# Shaping a nanobody interface against a DRBM domain

The target was a DRBM domain-containing protein from Toxicofera, possibly a single domain of it, and the binder was a nanobody of 119 residues.

Target sequence: MNALMRLNQIRPGLQYKLLSQSGPVHAPVFTMSVDVDGTTYEASGPSKKTAKLHVAMELLPHILEGCEFDPR

Starting nanobody: QVQLQESGGGLVQAGGSLRLSCAASGTIFSLNAMGWYRQAPGKQREWVAGIFTDGGTVYADFVKGRFTISRDNAKNTVFLQMNSLKPEDTAVYYCNRLVGYGDIGKLPWGKGTQVTVSS

Predicted complex (target, then binder):
């Protein structure tokens, strides 16, 4: 089970948005994002699916602990 | 309607170990990722560990390999093996389905099980 499927067990219905598509035609870079509780998480990959997976991998630990990462 | 029963807490010296158990209703257990949470006096309840329906696990940063979450689907039970305990681990420990930080307050909670780590 990948991070997208796991994130869906915690928070179903997240809406991913395509922010940009760049790079050469044979090596594109897709940037996807999601907003959760007022915070935007974004990541890139060689496909929309991979970029979404990278967003989910970044989001998964933060959505569970919240945004108290800042030591103040 | 939802039954969560935590057990296995107690008093232990720093560096010691405890194994927590949680019996959950079959409907909650079979359909959901499950997690452990803890609440120290004067603090908000915080996430400790999670386990997904496929057995994959995630841990809060403070765990640092000291705790291991597991599940027994046949018995609808979640476990937390706690090793190398520190006084700062002193809290009431709770199990529930795994939810995002903003949803912790919306869940029905059991009584929890007290873990006290002496220095």
């Amino acid at each position: 089970m990948n991070a997208l499927m796991r994130l869906n067990q915690i928070r179903p219905g997240l809406q991913y948005k395509l922010l940009s598509q760049s790079g050469p035609v044979h090596a594109p870079v897709f940037t996807m994002s999601v907003d959760v509780d007022g915070t935007t998480y974004e990541a890139s990959g060689p496909s929309k699916k991979t970029a979404k997976l990278h967003v989910a991998m970044e989001l998964l630990p933060h959505i569970l602990e919240g945004c108290e990462f800042d030591p103040r | 309607q939802v039954q969560l029963q935590e057990s296995g807490g107690g008093l232990v010296q720093a560096g010691g170990s405890l194994r927590l158990s949680c019996a959950a209703s079959g409907t909650i257990f079979s359909l959901n990722a499950m997690g452990w949470y803890r609440q120290a006096p004067g603090k908000q309840r915080e996430w400790v560990a999670g386990i997904f329906t496929d057995g994959g696990t995630v841990y809060a940063d403070f765990v640092k390999g000291r705790f291991t979450i597991s599940r027994d689907n046949a018995k609808n039970t979640v476990f937390l093996q706690m090793n190398s305990l520190k006084p700062e681990d002193t809290a009431v420990y709770y199990c529930n389905r795994l939810v995002g930080y903003g949803d912790i307050g919306k869940l029905p909670w059991g009584k929890g099980t007290q873990v006290t780590v002496s220095s």

Residues are numbered sequentially along each chain, without an antibody numbering scheme. All structures and changes in binding came from computation, and none was measured.

The site comprised two stretches of the target, one from M1 to I10 and the other from L60 to G66. The nanobody met the first through A33 in CDR1 and F52, T53 and D54 in CDR2, and the second through framework residues W47 and D61 and CDR3 residue Y101. Its F52 and L98 reached both stretches. Every mutation below was in the nanobody, and each variant was made from and compared with the template, the best design up to that point.

## CDR2 and the neighboring loops

The first variant combined F to L at position 52 with Y to F at position 101, and was computed to be strongly unfavorable. No reliable binding pose emerged. In the template, F52 lay against target R6, Q9, I10 and L60, while Y101 rested on target E65 and G66 and made a backbone hydrogen bond to target I63. The loss of an aromatic ring at 52 or of a hydroxyl at 101 could have been responsible.

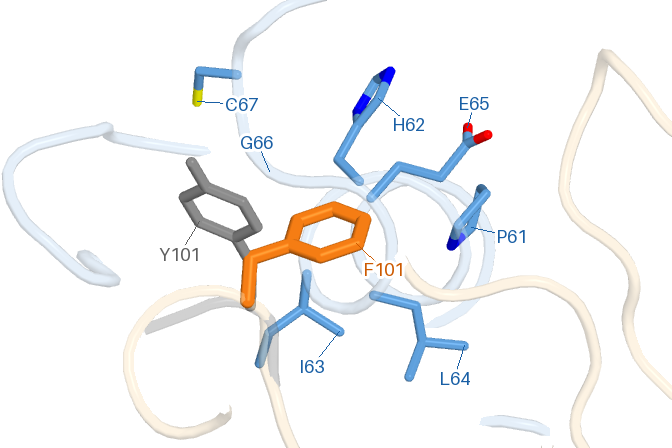
Y to F at position 101, overlaid on the template pose near target P61 to C67, with the old side chain gray, the new one orange and target residues blue. These views use one predicted model apiece and draw its polar contacts as dashes; the description keeps to bonds found in a majority of the models.

D to P at position 54, with Y to R at position 101, was also computed to be highly unfavorable, and the complex could not be modelled reliably. D54 had formed a salt bridge with target R6 and a hydrogen bond to the backbone of target M1. Proline can supply neither from its side chain and also constrains the loop, although its effect was not separated from that of the arginine.

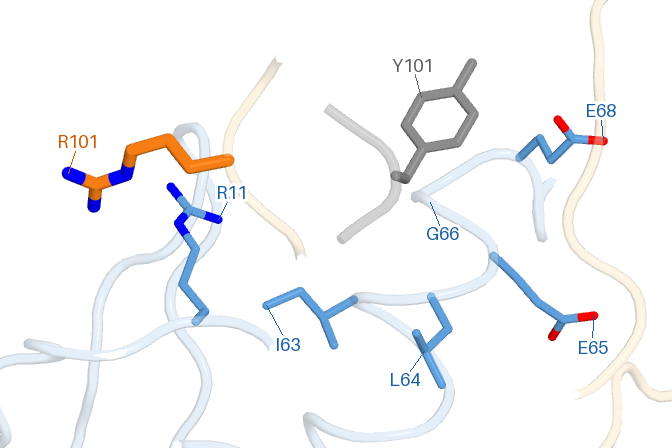
Y to R at position 101, overlaid on the template pose near target R11, I63, E65 and G66.

V to L at position 58 was computed to be essentially neutral. Valine had only grazed target L64, whereas the longer leucine settled against both L60 and L64 of the target. The extra hydrophobic contact brought no evident benefit, and valine was retained.

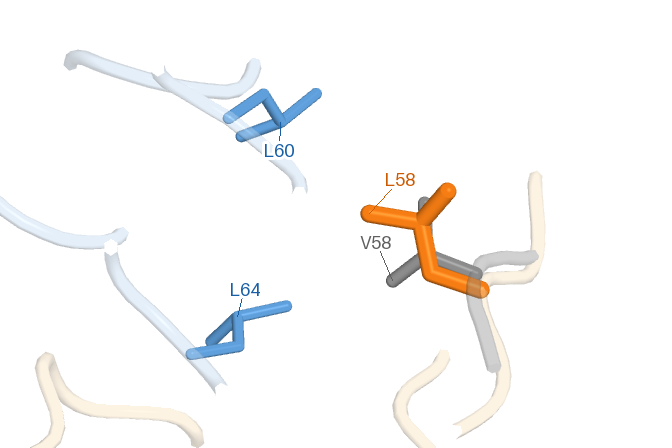
V to L at position 58, beside target L60 and L64.

A to M at position 33 and G to A at position 56 together gave a change computed to be very unfavorable, with no dependable pose. A33 had sat against target Q9, and G56 had been at the fringe of target R6. Both mutations added bulk, so crowding was a plausible cause.

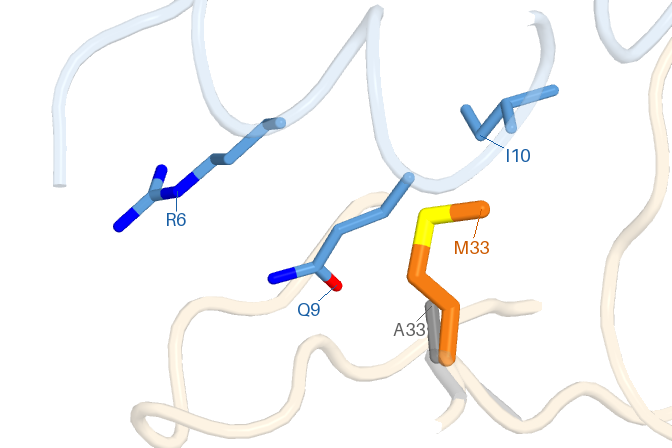
A to M at position 33, overlaid on the template pose near target R6, Q9 and I10.

## Contacts with target R6, I10 and L64

Pairing L to R at position 98 with Y to L at position 101 was computed to be strongly unfavorable. The variant had no credible pose. L98 had bridged target I10 and L64, a nonpolar surface where a charged group would probably be costly to bury. The ring that had covered target E65 and G66 was removed at the same time.

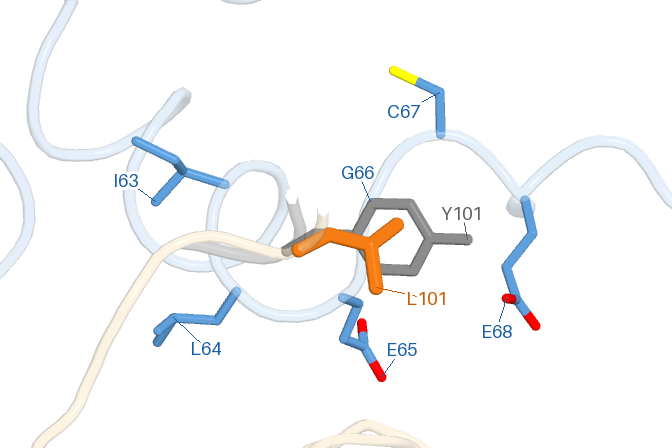
Y to L at position 101, overlaid on the template pose near target I63 to E68.

The next variant carried G to R at position 56, again with Y to L at position 101. It too was computed to be severely unfavorable, and its placement was uncertain. An arginine at 56 would bring bulk and a like charge toward target R6, but the shared mutation at 101 might equally have explained both results.

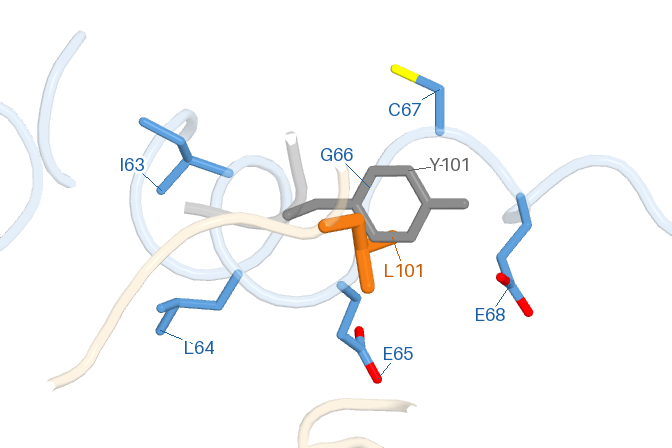
Y to L at position 101, here from the variant with R56, overlaid on the template pose near target I63 to E68.

F to I at position 52 plus L to G at position 98 was computed to be highly unfavorable, leaving no trustworthy model. Both original side chains had leaned on target I10. Shrinking one and deleting the other presumably stripped much of the cover from this hydrophobic residue.

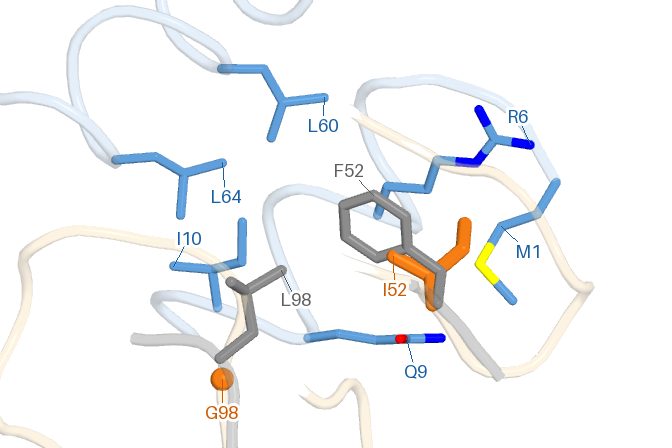
F to I at position 52 and L to G at position 98, overlaid on the template pose near target R6, Q9, I10, L60 and L64.

For D to L at position 54 with G to Y at position 56, the computed effect was again very unfavorable, and no pose could be assigned with confidence. Leucine resembles aspartate in shape but cannot pair with the charge of target R6, and tyrosine put a large ring where there had been no side chain.

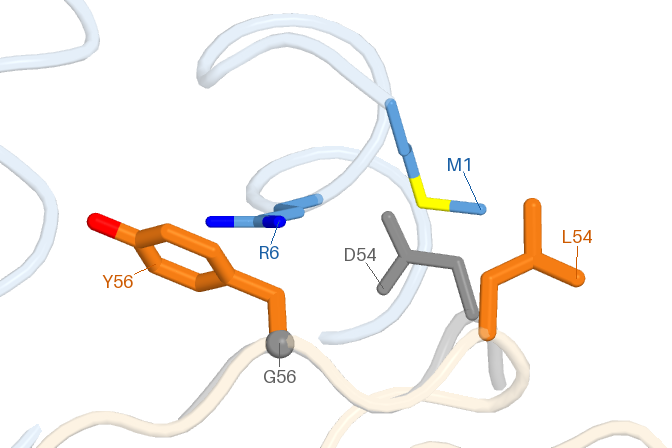
D to L at position 54 and G to Y at position 56, overlaid on the template pose near target M1 and R6.

F to M at position 52, combined with Y to F at position 101, was computed to be strongly unfavorable and gave no convincing pose. Flexible methionine may have been a poor substitute for a flat ring against target R6, Q9 and I10. As in the first variant, however, the hydroxyl at 101 was also missing.

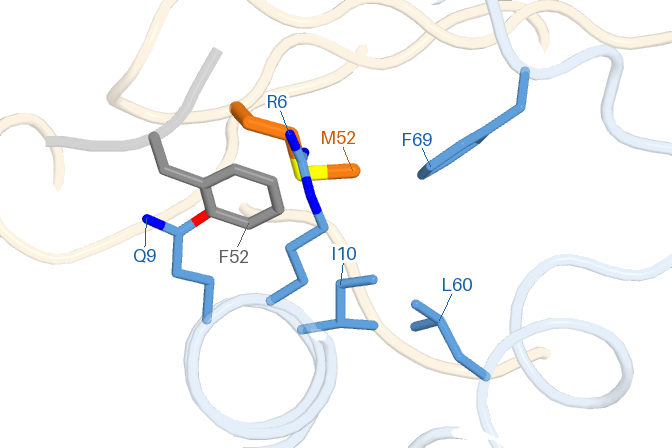
F to M at position 52, with target R6, Q9, I10, L60 and F69.

## CDR3 and the target segment from I63 to D70

V to A at position 99 together with G to A at position 100 was computed to be favorable. V99 had only skimmed target I10 and L64, and A99 remained similarly peripheral. G100 had brushed target I10 and I63, but A100 made firm contact with I63. The added methyl group may have filled a gap or steadied the loop, though the two mutations were not tested apart. Both entered the template.

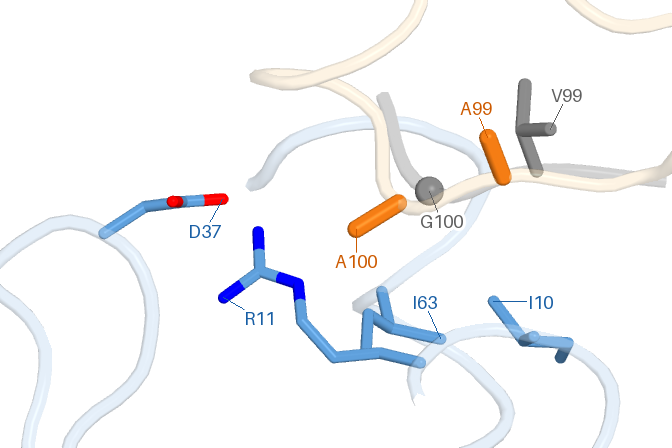
V to A at position 99 and G to A at position 100, with target I10, R11, D37 and I63.

On its own, L to F at position 98 was computed to be favorable. Phenylalanine touched the same target residues, I10 and L64, but the nanobody shifted. Its W47 left target E65 and gained target I63 and C67, and its F52 reached target F69. Meanwhile A33 lost contact with target Q9, and A100 with target I63. The larger ring apparently promoted a pose with better hydrophobic packing overall, and F98 was carried forward.

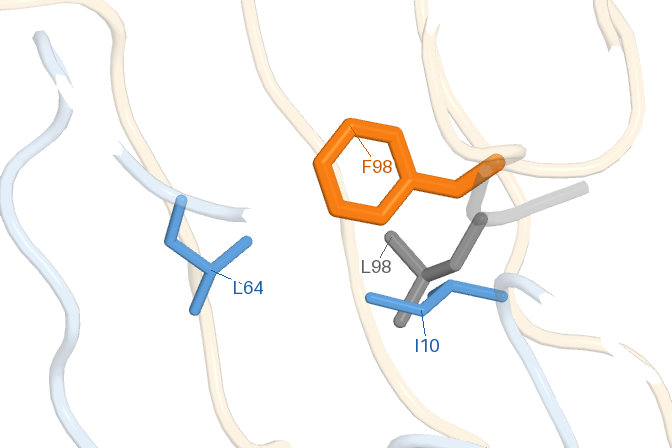
L to F at position 98, against target I10 and L64.

Y to I at position 59 with Y to R at position 101 was computed to be favorable, and became the template. Position 59 kept its backbone hydrogen bond to target E68. Y101 had no persistent contact in the shifted pose, whereas R101 donated hydrogen bonds to the backbone of target I63 and E65. Nanobody K64 also gained contact with target E68, while V58 lost target F69.

Arginine suits exposed carbonyls at the end of a helix, which offered a likely explanation. Its earlier appearance had been in another template and alongside P54, showing how little a paired result can say about either member.

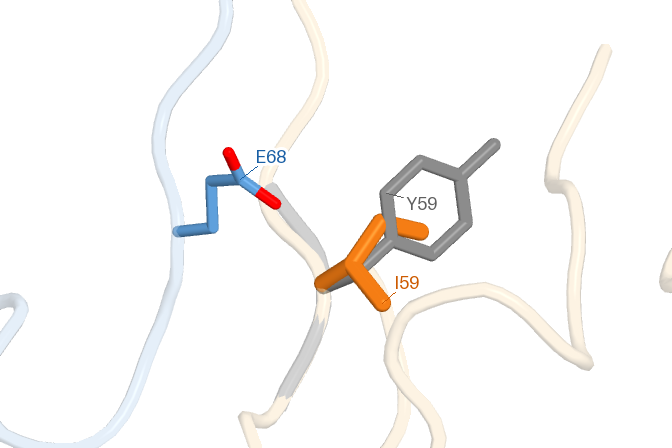
Y to I at position 59, beside target E68.

I to V at position 59 with F to L at position 98 was computed to be unfavorable. Position 59 lost its bond to target E68, and the pose moved again. Nanobody W47 returned to target E65, giving up I63 and C67, and F52 lost target F69. Renewed contacts of A100 and R101 with target I63 did not compensate. This reversal supported the inference that F98 helped set the orientation.

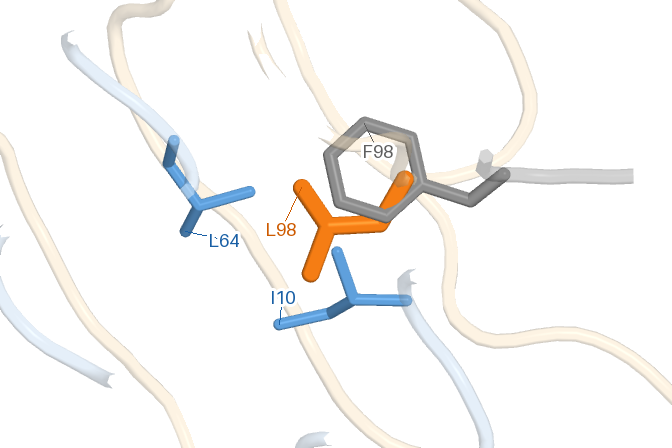
F to L at position 98, against target I10 and L64.

The computed effect of T to R at position 57 with A to Q at position 100 was unfavorable. Position 57 still bonded through its backbone to target D70. Like A100 in this template, Q100 made a backbone bond to target I10 and lay against target R11, and it added a hydrogen bond to R11. Nanobody V58 also regained target F69. These contacts did not account for the decline.

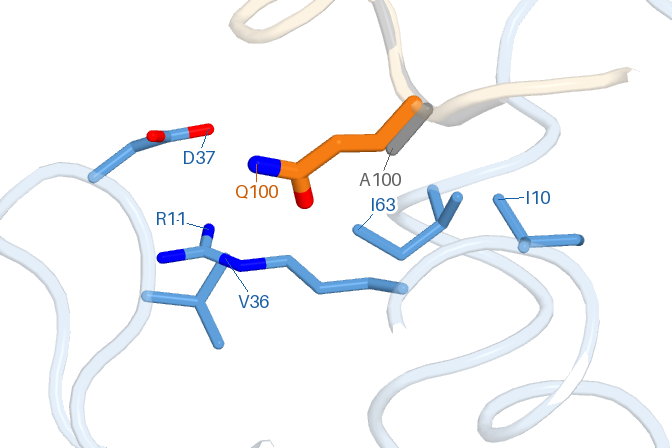
A to Q at position 100, with target I10, R11, V36, D37 and I63.

## The rim around target R6, Q9 and R11

G to Y at position 56 with V to L at position 58 was computed to be strongly unfavorable. G56 had been loosely bordered by target R6 and D70 to R72. Y56 pressed against target R6 and F69, and L58 exchanged target C67 for F69. Although CDR3 gained contacts, W47 lost target I63 and L64, and F52 lost target F69. Since L58 had been neutral in an earlier template, the tyrosine was the likelier source of disruption.

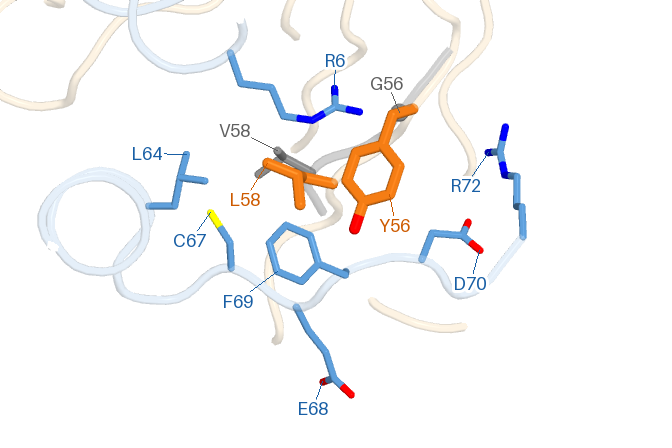
G to Y at position 56 and V to L at position 58, with target R6, L64, C67 to D70 and R72.

G to Q at position 56 and D to Y at position 103 were jointly computed to be very unfavorable. Q56 lay against target R6, and nanobody D61 lost contact with target C67. D103 had formed a salt bridge with target R11, which Y103 replaced with packing against target P12. The lost charge pair and the added bulk at 56 may both have contributed.

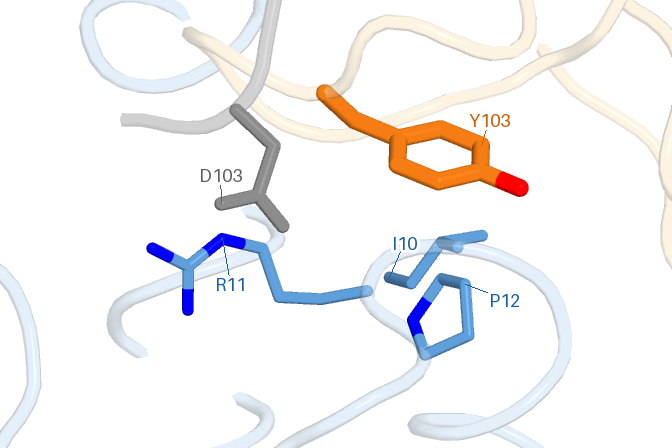
D to Y at position 103, with target I10, R11 and P12.

Combining N to D at position 32 with F to Q at position 52 was computed to be severely unfavorable, with no reliable pose. N32 had been marginal to target Q9, but F52 had been surrounded by target M1, R6, Q9, I10 and F69. A polar amide was probably ill suited to replace so central a ring.

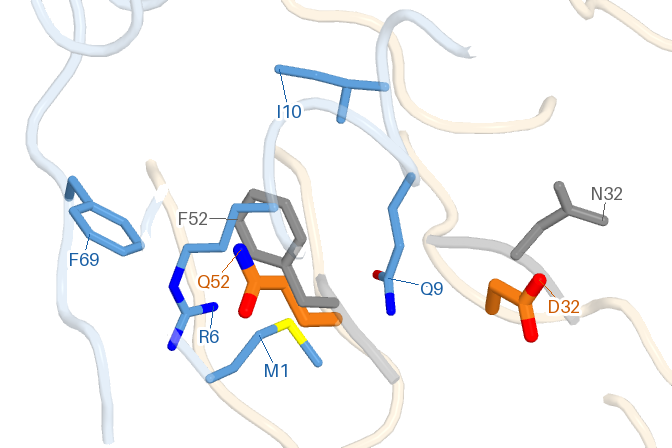
N to D at position 32 and F to Q at position 52, overlaid on the template pose near target M1, R6, Q9, I10 and F69.

N to L at position 32 with A to L at position 100 was computed to be favorable. L32 extended across target Q9 and P12, where asparagine had scarcely reached Q9. L100 no longer showed the backbone bond to target I10, but nestled against target I10, R11 and I63. Nanobody A33 regained contact with target Q9, now with a backbone hydrogen bond, and R97 bonded to the backbone of target I10. The leucines seemed to fill out the edge of the interface, and both joined the template.

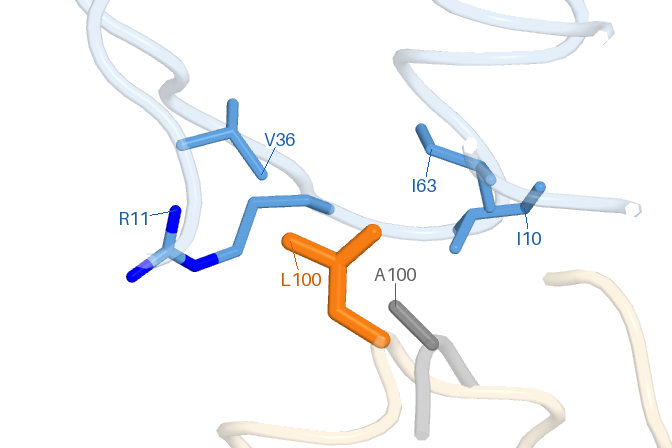
A to L at position 100, with target I10, R11, V36 and I63.

L to W at position 31 with D to N at position 54 was computed to be highly unfavorable, and the pose became uncertain. L31 had made only glancing contact with target Q9. D54 had touched target M1, hydrogen-bonded through its backbone to target R72 and paired with target R6. Asparagine preserved its size but removed its charge, suggesting that the salt bridge mattered, although the bulky tryptophan could not be excluded.

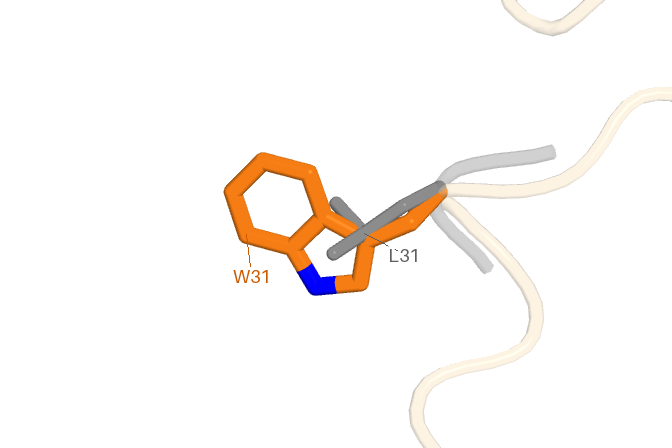
L to W at position 31, overlaid on the template pose, with no target residue close enough to be drawn.

## What the target wants from a binder

The best design carried L32, I59, F98, A99, L100 and R101. Its computed binding was far more favorable than that of the starting nanobody, and its interface was modelled with confidence.

Final nanobody: QVQLQESGGGLVQAGGSLRLSCAASGTIFSLLAMGWYRQAPGKQREWVAGIFTDGGTVIADFVKGRFTISRDNAKNTVFLQMNSLKPEDTAVYYCNRFALRGDIGKLPWGKGTQVTVSS

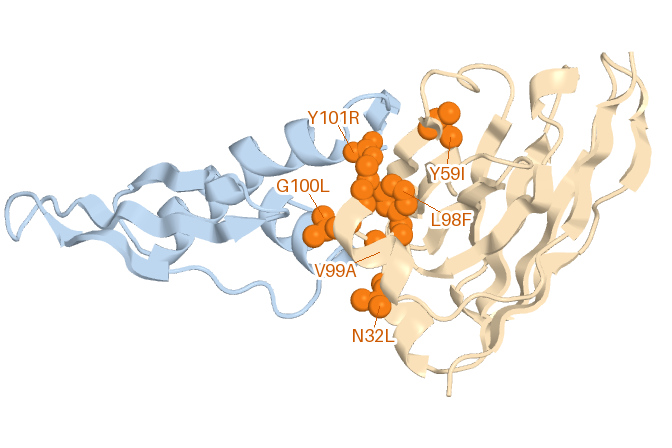
The final complex, with the target pale blue, the nanobody pale orange and side chains that differ from the start as orange spheres.

The predictions favored a hydrophobic center over target I10, I63, L64 and F69, covered by the nanobody's aromatic W47, F52 and F98 and flanked by aliphatic L32, V58 and L100. F98 had the clearest support, as the only gain traced to a single mutation.

Around this center, the favored design placed acidic D54 and D103 opposite target R6 and R11, and R101 against the backbone of target I63 and E65. Nanobody A33 and T53 hydrogen-bonded to target Q9, while the backbone at positions 57, 59 and 61 paired with target D70, E68 and G66.

The predictions argued against replacing the ring at 52, removing the charge at 54 or 103, putting glycine or arginine at 98, and enlarging A33 or G56. These cautions rested on paired mutations, so each was an inference. Additional contacts alone did not ensure a predicted gain, particularly when they came at the expense of the packing around W47 and F52.